Changing a nanobody against TSR2 from Nematocida, one variant at a time

The target is the pre-rRNA-processing protein TSR2 from Nematocida, possibly a single domain of it: MLGVDASSKLFFTAIMGWEPITDMIEEGLAPEEIDVISASISDTLSEFGRINKTDSIVLDLEDFLHSVFEEYGVSVSDELLSELVELVMKIHNTKNKNRE
The starting binder is a nanobody, numbered here sequentially from its first residue: QVQLVESGGGLVQAGGSLRLSCAASRRGFSFYVAAWFRQAPGKEREFVAKIERFGGSTTYGDSVKGRFTISRDNAEYLVYLQMDSLKPEDTAVYYCAAGPPTSLDRDLSLVRYWGQGTQVTVSS

Here is the predicted structure of the unmutated complex.
Amino acid sequence: MLGVDASSKLFFTAIMGWEPITDMIEEGLAPEEIDVISASISDTLSEFGRINKTDSIVLDLEDFLHSVFEEYGVSVSDELLSELVELVMKIHNTKNKNRE
Amino acid sequence: QVQLVESGGGLVQAGGSLRLSCAASRRGFSFYVAAWFRQAPGKEREFVAKIERFGGSTTYGDSVKGRFTISRDNAEYLVYLQMDSLKPEDTAVYYCAAGPPTSLDRDLSLVRYWGQGTQVTVSS
């Protein structure tokens, strides 16, 4: 069962608005799996307060998303992937600005 | 394309202890649920333990509860299985597994990546 956390919904929206996602859906990525990915991001990042761009968790997230999306055979540039990661971090940090 | 490599298996006397390790090939492993499964000759693969991401909860199979402890090292992208009070019935190939945050303990098809396995043999 997916969480009802506001962050998870925002992460879902970020992924759904991300340029390559339509091609991945055509290659078999179900929207239900995007829900799972969004919840995973929300649950994992909830262990952290504000995250700095240089923190190791940022690289971990980038690699995680890469590993998930590469299974659908769609080539995604490092720049496009970094843009998604930055949006996710911005969403997370906005919710956590009083928890440094 | 996450590769998982187990180590630490071997021969041990009943009542003894072993610690298994699972090393992941990529840092994104930290975002996956990790688990151990085992398979004895002639039996189906059996859930042993799982651990959620970054400090998450742990779950154990009934036959190992209280004797085995799963843990993970976030800095080194490792997962461990500490096996204490070993019994001959624990003899099996132990597999490291990873997948999305779903019920890996109930459905093997949800496992996204498997390791090659490491043999544990517990003698009487």
């Amino acid at each position: 069962m997916l969480g009802v956390d506001a962050s998870s919904k925002l992460f879902f929206t970020a992924i759904m608005g991300w340029e390559p996602i339509t091609d991945m859906i055509e290659e078999g990525l179900a929207p239900e799996e995007i829900d799972v990915i969004s919840a995973s991001i929300s649950d994992t990042l909830s262990e952290f307060g504000r995250i700095n761009k240089t923190d190791s968790i940022v690289l971990d997230l980038e690699d995680f998303l890469h590993s998930v999306f590469e299974e659908y055979g769609v080539s995604v540039s490092d720049e496009l992937l970094s843009e998604l990661v930055e949006l996710v971090m911005k969403i997370h940090n906005t919710k956590n600005k009083n928890r440094e | 394309q996450v590769q998982l490599v187990e180590s630490g298996g071997g021969l041990v006397q009943a009542g003894g202890s072993l610690r298994l390790s699972c090393a992941a090939s990529r840092r994104g492993f930290s975002f996956y649920v990790a688990a151990w499964f085992r398979q004895a000759p002639g039996k189906e693969r059996e859930f042993v333990a799982k651990i959620e991401r970054f400090g998450g909860s742990t779950t154990y199979g009934d036959s190992v509860k209280g004797r085995f402890t799963i843990s993970r090292d976030n800095a080194e992208y490792l997962v461990y299985l500490q096996m204490d009070s070993l019994k001959p019935e624990d003899t099996a190939v132990y597999y490291c597994a990873a997948g999305p945050p779903t019920s890996l303990d109930r459905d093997l098809s949800l496992v996204r990546y498997w390791g090659q396995g490491t043999q544990v043999t517990v003698s009487s």
The structures were predicted, and every statement about better or worse binding came from a computer model scoring those predicted interfaces, not from an experiment.

1. The first variant combined Gly28Ile and Phe31Ser, both in CDR1. The template, meaning the best design so far, was the starting nanobody. In it, the backbone of Gly28 hydrogen-bonded to target Asp63. Phe31 packed on target Thr44, Leu45, Ile57, Asp60, Leu61 and Phe64, and its backbone hydrogen-bonded to Ser40. With both changes in the binder, it was predicted to be a far poorer binder than the template, which stayed in place. The model settled on no reliable complex, so there were no new contacts to read. One likely factor is that serine, small and polar, could not fill the greasy site that phenylalanine had occupied, but the pair was not separated.

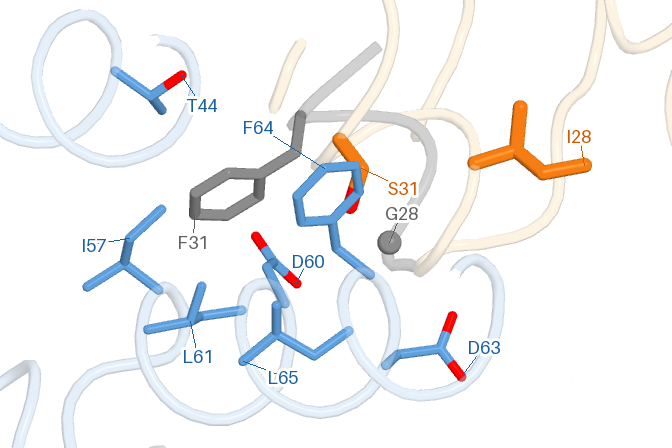
Gly28Ile and Phe31Ser, with the old side chains in gray, the new ones in orange and target residues including Thr44, Ile57, Leu61, Asp63 and Phe64 in blue, the variant laid onto the earlier design's pose. Each close-up shows one of several predicted models, with close polar atoms joined by dashes; the text goes by what most predictions agree on, which may be fewer bonds.

2. The next change was Tyr32Gln, again in CDR1. Tyr32 had packed on target Phe64 and hydrogen-bonded to target Ser67. So here's the deal with the Tyr32Gln variant: it was predicted to bind the target much worse, and the template was kept. Again no dependable placement of the binder emerged. Glutamine can still form hydrogen bonds, but it has no aromatic ring to set against Phe64, and that is the probable loss. Because this change was made alone, the result belongs to position 32.

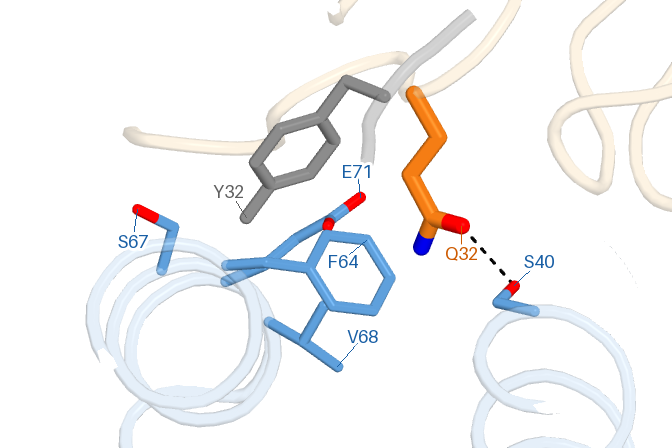
Tyr32Gln, drawn with target residues Ser40, Phe64, Ser67, Val68 and Glu71.

3. Tyr113Arg moved the work to CDR3. Tyr113 had made one contact, a hydrogen bond to target Glu71. The predicted verdict on Tyr113Arg was greatly reduced binding, and the template did not change. The model gave no trustworthy pose for the variant. The contacts do not explain this: a positive arginine near a negative glutamate would, on charge alone, be expected to do well.

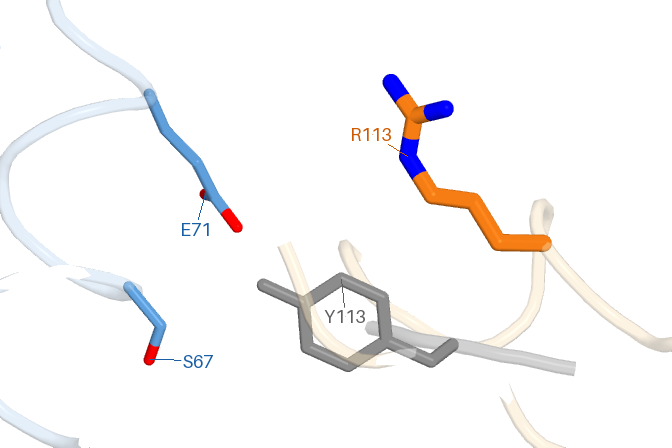
Tyr113Arg, laid onto the earlier design's pose, with target residues Ser67 and Glu71.

4. Arg53Gly, in CDR2, removed a whole side chain. Arg53 had packed on target Ser40 and Thr44 and formed a salt bridge with target Asp43. Arg53Gly in the binder, when compared with the template, produced tighter predicted binding, and the variant became the new template. Gly53 itself kept no steady contact. Elsewhere, the backbone of Arg27 gained a hydrogen bond to target Asp63, and Ser30 gained one to target Asp60. The salt bridge was evidently not essential in the model, though the contacts do not fully show why losing it helped.

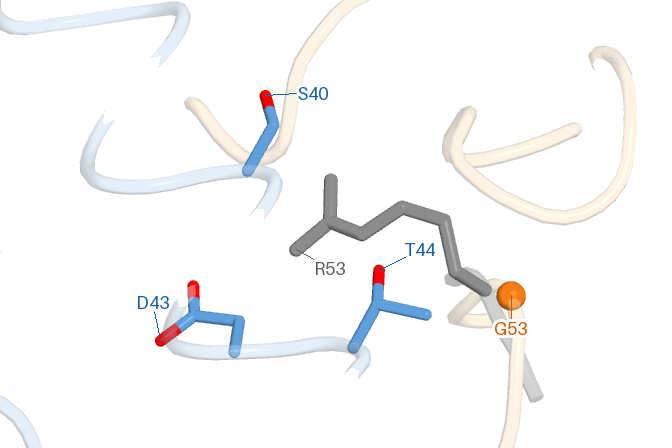
Arg53Gly, with target residues Ser40, Asp43 and Thr44.

5. Two CDR1 positions came back together as Gly28Glu and Phe31Leu. In the template, the backbone of Gly28 still hydrogen-bonded to target Asp63, while Phe31 packed on target Ile41, Thr44, Leu45, Ile57, Asp60, Leu61 and Phe64. The likely effect of the pair was that binding got much weaker, by the model's estimate, so the template stood. No credible complex was found. Glutamate would have brought a negative charge close to Asp63, which is also negative, and this may have contributed. The share owed to leucine is unknown.

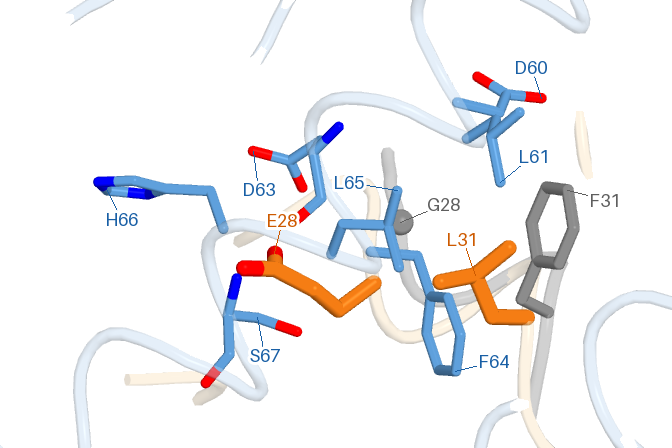
Gly28Glu and Phe31Leu, laid onto the earlier design's pose, with target residues including Asp60, Leu61, Asp63 and Phe64.

6. Phe54Tyr in CDR2 was paired with Tyr113Ser in CDR3. Phe54 had packed on target Thr44, Glu47, Phe48 and Ile57, and Tyr113 had hydrogen-bonded to target Glu71. With both changes the binder was predicted to be on par with the template, which was retained. Tyr54 still packed on Thr44, Phe48 and Ile57, and it added packing and a hydrogen bond to Asp60. Ser113 made no steady contact, and Ser30 lost its hydrogen bond to Asp60. Tyrosine keeps the aromatic ring, which probably explains why the packing largely survived.

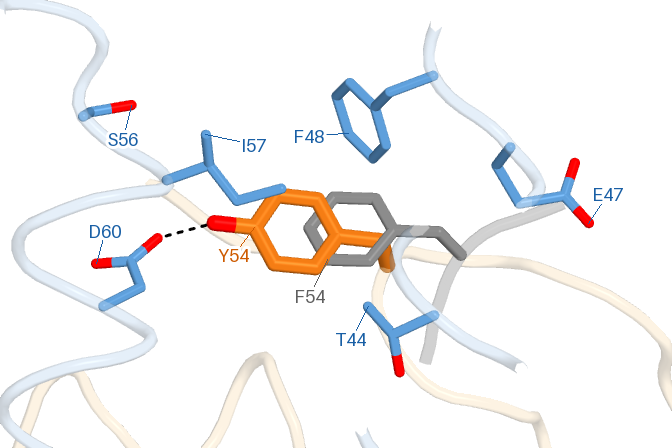
Phe54Tyr, with target residues Thr44, Glu47, Phe48, Ser56, Ile57 and Asp60.

7. Three CDR1 changes were made at once: Arg27Tyr, Gly28Tyr and Ser30Thr. Arg27 had formed a salt bridge with target Asp60, packed on Leu59, Asp60 and Asp63, and made hydrogen bonds through its side chain to the backbone of Ser56 and through its own backbone to Asp63. Gly28 had its backbone hydrogen bond to Asp63, and Ser30 one to Asp60. So here's the deal with this triple variant: it was predicted to bind the target far worse, and the template remained. No pose could be relied on. Tyrosine lacks the positive charge that arginine offered to Asp60, a plausible part of the loss, but the three changes were never told apart.

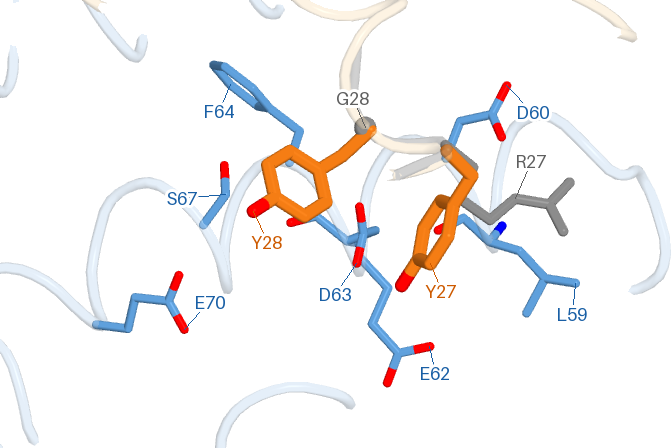
Arg27Tyr and Gly28Tyr, laid onto the earlier design's pose, with target residues including Leu59, Asp60, Asp63 and Glu70.

8. Glu52Ser in CDR2 was combined with Thr102Asp in CDR3. Neither old residue had a steady contact with the target. The predicted verdict on the pair was improved binding, and both changes entered the template. Ser52 now hydrogen-bonded to target Glu47, as did the backbones of Gly53 and Phe54, and the backbone of Phe31 bonded to Thr44. Tyr32 lost its hydrogen bond to Ser67, Phe54 no longer packed on Glu47, and Asp102 still touched nothing steadily. Removing a negative side chain near the negative Glu47 may have helped, although the pair was not split.

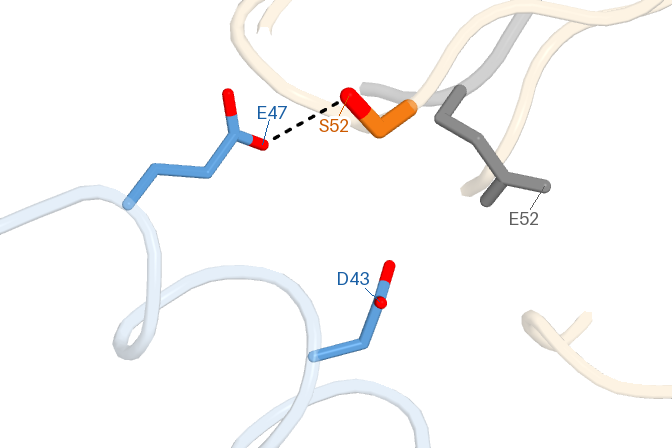
Glu52Ser, with target residues Asp43 and Glu47.

9. Gly28Asn and Phe31Leu, both in CDR1, came next. In the template, the backbone of Gly28 bonded to target Asp63. Phe31 packed on the same seven target residues as in the fifth variant, with a backbone hydrogen bond to Thr44. The two changes, compared with the template, produced much looser predicted binding, and the template was unchanged. This time the model placed the binder differently on the target. Asn28 hydrogen-bonded to Glu33 and Tyr72, while Leu31 packed on Ile37 and Val68 and its backbone bonded to Ser40. Leucine is greasy but not aromatic, so it may have been a weaker anchor in the original site. Asparagine's part cannot be separated.

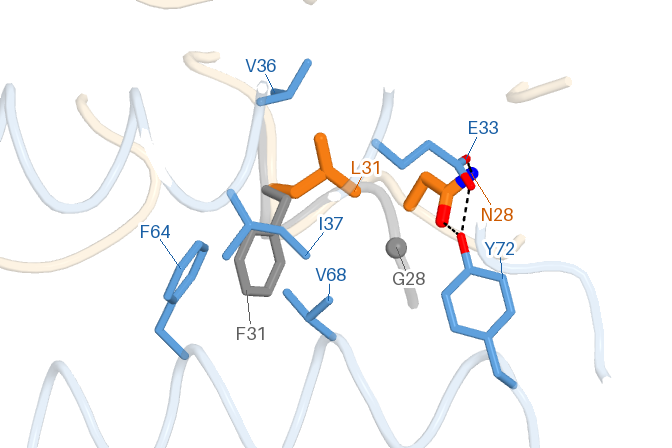
Gly28Asn and Phe31Leu, with the old binder laid onto the new pose and target residues including Glu33, Ile37, Val68 and Tyr72.

10. This variant spanned three loops: Arg26Asn in CDR1, Gly53Ser in CDR2 and Tyr113Leu in CDR3. Arg26 had formed salt bridges with target Asp63 and Glu70, hydrogen-bonded to His66, and packed on Asp63 and Ser67. The backbone of Gly53 had bonded to Glu47, and Tyr113 had only a slight contact with Glu71. The likely effect of the trio was that binding got much weaker, as modelled, so the template held. Asn26 kept just a marginal contact with Asp63. Ser53 packed on and hydrogen-bonded to Thr44, and Leu113 had no steady contact. Hydrogen bonds from Gln1 to Ser67 and Glu70, and from Arg27 to the backbone of Ser56, also vanished. Neutral asparagine cannot replace arginine's salt bridges, which is the likeliest reason, though not an isolated one.

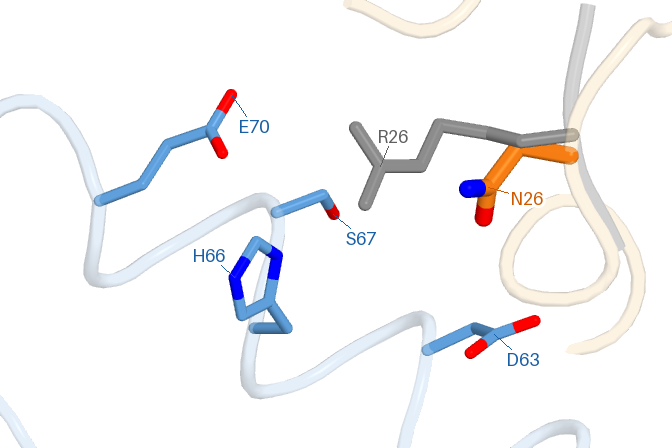
Arg26Asn, with target residues Asp63, His66, Ser67 and Glu70.

11. Leu108Glu was a single change in CDR3, at a residue with no steady target contact. With it, the binder was predicted to be about as good as the template, which was kept. Glu108 also made no steady contact. The only other difference was the loss of the hydrogen bond from the backbone of Phe31 to target Thr44. A side chain that does not meet the target can probably change character at little cost.

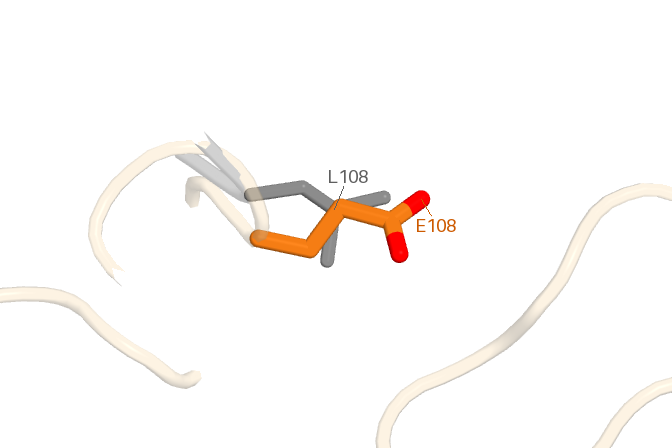
Leu108Glu, where no target residue lies close enough to be drawn.

12. Three CDR3 changes arrived together: Pro100Leu, Pro101Ile and Arg106Leu. Pro100 had packed on target Val36, Pro101 on Ala39, Ser40 and Asp43, and Arg106 on nothing steady. So here's the deal with this variant: it was predicted to bind the target better, and all three changes joined the template. Leu100 packed on Val36, Ile37, Phe64 and Val68, and Ile101 on Val36, while Leu106 stayed out of contact. Tyr32 regained its hydrogen bond to Ser67, and Phe54 now packed on Asp60. Hydrogen bonds from Ser30 to Asp60 and from Ser52 to Glu47 were lost, as was Phe31's packing on Ile41. The wider nonpolar contact at position 100 is a reasonable explanation, but the trio shares the credit.

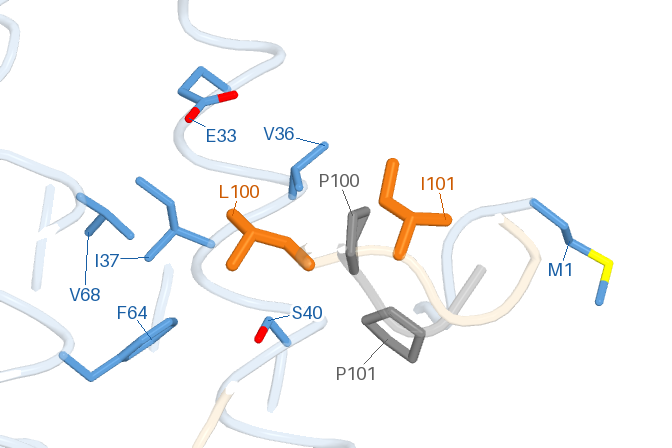
Pro100Leu and Pro101Ile, with target residues including Glu33, Val36, Ile37, Phe64 and Val68.

13. Leu100Pro and Asp102Thr put the starting residues back at two CDR3 positions. Leu100 had packed on target Val36, Ile37, Phe64 and Val68, and Asp102 had no steady contact. The predicted verdict on the pair was reduced binding, and the template stayed. Pro100 lost that packing and had only a backbone hydrogen bond to Ser40, while Thr102 touched nothing steadily. Lost nonpolar contact is the likely cause, with some doubt because two residues changed.

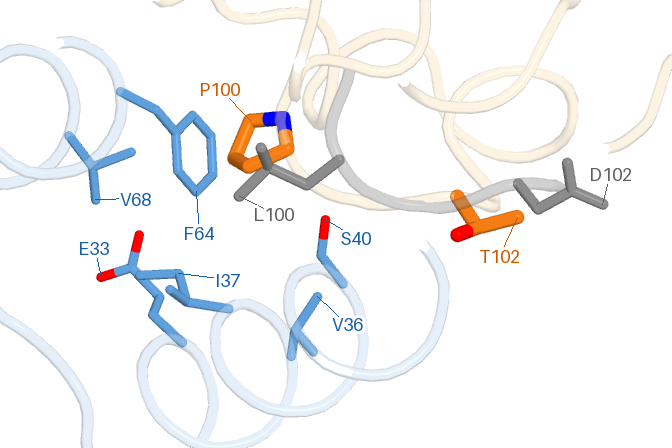
Leu100Pro and Asp102Thr, with target residues including Val36, Ile37, Ser40, Phe64 and Val68.

14. Phe54Trp tested a larger aromatic residue in CDR2. Phe54 had packed on target Thr44, Phe48, Ile57 and Asp60. Phe54Trp, compared with the template, produced looser predicted binding and was not kept. Trp54 packed on Glu47, Phe48 and Ile57, giving up Thr44 and Asp60. Elsewhere, Tyr32 lost its bond to Ser67, Tyr113 its bond to Glu71, and Leu100 its packing on Val68. Phe31 and Ser30 gained contacts, which did not make up the difference. Tryptophan's extra bulk probably suited this site less well.

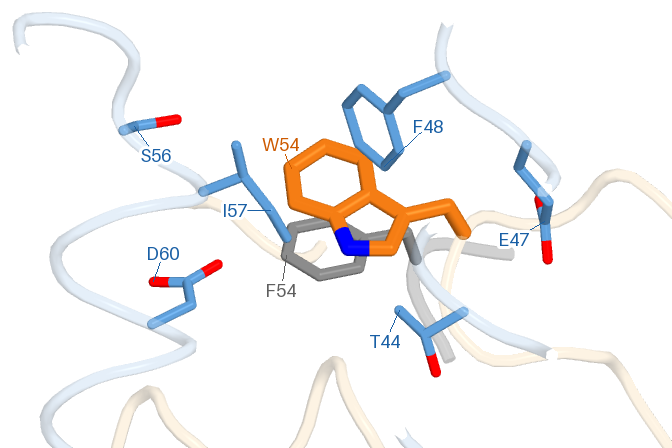
Phe54Trp, with target residues Thr44, Glu47, Phe48, Ser56, Ile57 and Asp60.

15. Arg27Glu and Phe31Arg changed the charge at two CDR1 positions. Arg27 had its salt bridge with target Asp60 and its hydrogen bonds to Ser56 and Asp63. Phe31 had packed on Thr44, Leu45, Ile57, Asp60, Leu61 and Phe64. The likely effect of the pair was that binding got much weaker, again a prediction, and the template stood. No convincing complex was produced. Glutamate at 27 would face negative Asp60 and Asp63, a probable source of repulsion, but the pair was not separated.

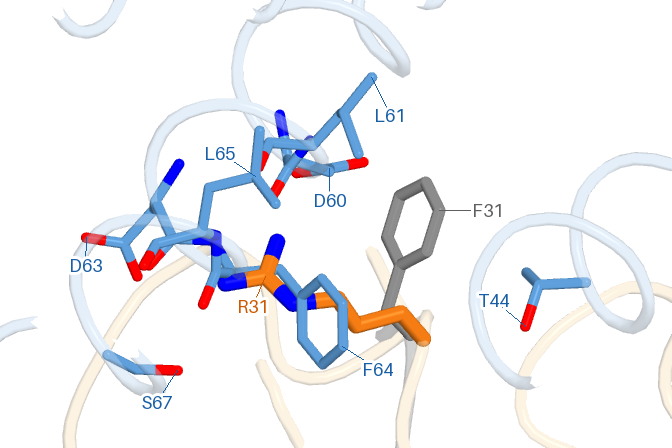
Phe31Arg, laid onto the earlier design's pose, with target residues including Thr44, Asp60, Leu61 and Phe64.

16. Tyr113Arg returned, now on a template carrying six changes from the start. Tyr113 again had its hydrogen bond to target Glu71. This time the binder was predicted to be on par with the template, which was kept. Arg113 had only a faint contact with Glu71. The same change had fared far worse on the starting nanobody, and the contacts do not say why the two results differ.

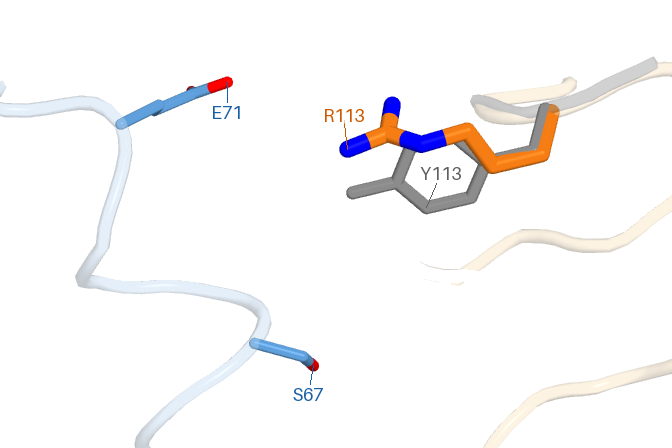
Tyr113Arg, with target residues Ser67 and Glu71.

The best design overall was the twelfth variant, predicted to bind far better than the start. It carries Glu52Ser, Arg53Gly, Pro100Leu, Pro101Ile, Thr102Asp and Arg106Leu: QVQLVESGGGLVQAGGSLRLSCAASRRGFSFYVAAWFRQAPGKEREFVAKISGFGGSTTYGDSVKGRFTISRDNAEYLVYLQMDSLKPEDTAVYYCAAGLIDSLDLDLSLVRYWGQGTQVTVSS

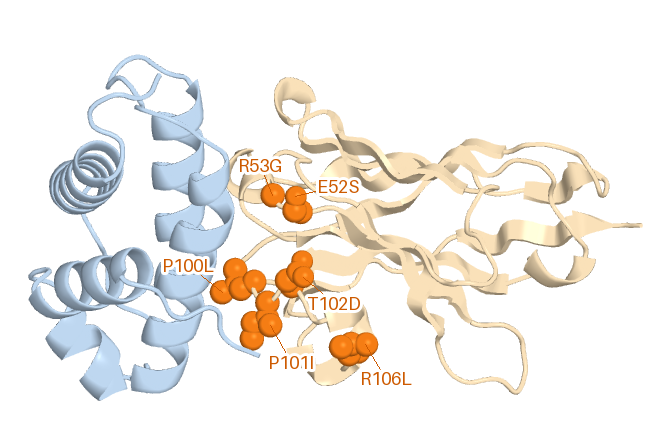
The whole final complex, with the target in pale blue, the binder in pale orange and the side chains that differ from the start as orange spheres.

What does this target want from a binder? The predictions favor a CDR1 that pairs aromatic residues with positive charge. Tyr32 has the clearest support, since changing it alone was very costly. Phe31 sits in a nonpolar site, and serine, leucine and arginine all accompanied large losses there, though always alongside another change. Arg26 and Arg27 face the acidic residues Asp60, Asp63 and Glu70, so positive side chains look right, and neutral or negative ones are best avoided. Gly28 is best left as glycine, again with the doubt that it never changed alone.

In CDR2, position 54 favors an aromatic residue of moderate size: phenylalanine served well, tyrosine was tolerated in a pair, and tryptophan was worse. Position 53 did better as glycine than as arginine. Serine at 52 arrived in a favorable pair.

In CDR3, position 100 favors a nonpolar side chain such as leucine, which can reach Val36, Ile37, Phe64 and Val68. Proline there was poorer, though neither comparison was a single change. Position 108 tolerated a change in charge, and position 113 gave mixed results, so neither is a firm place to look for gains.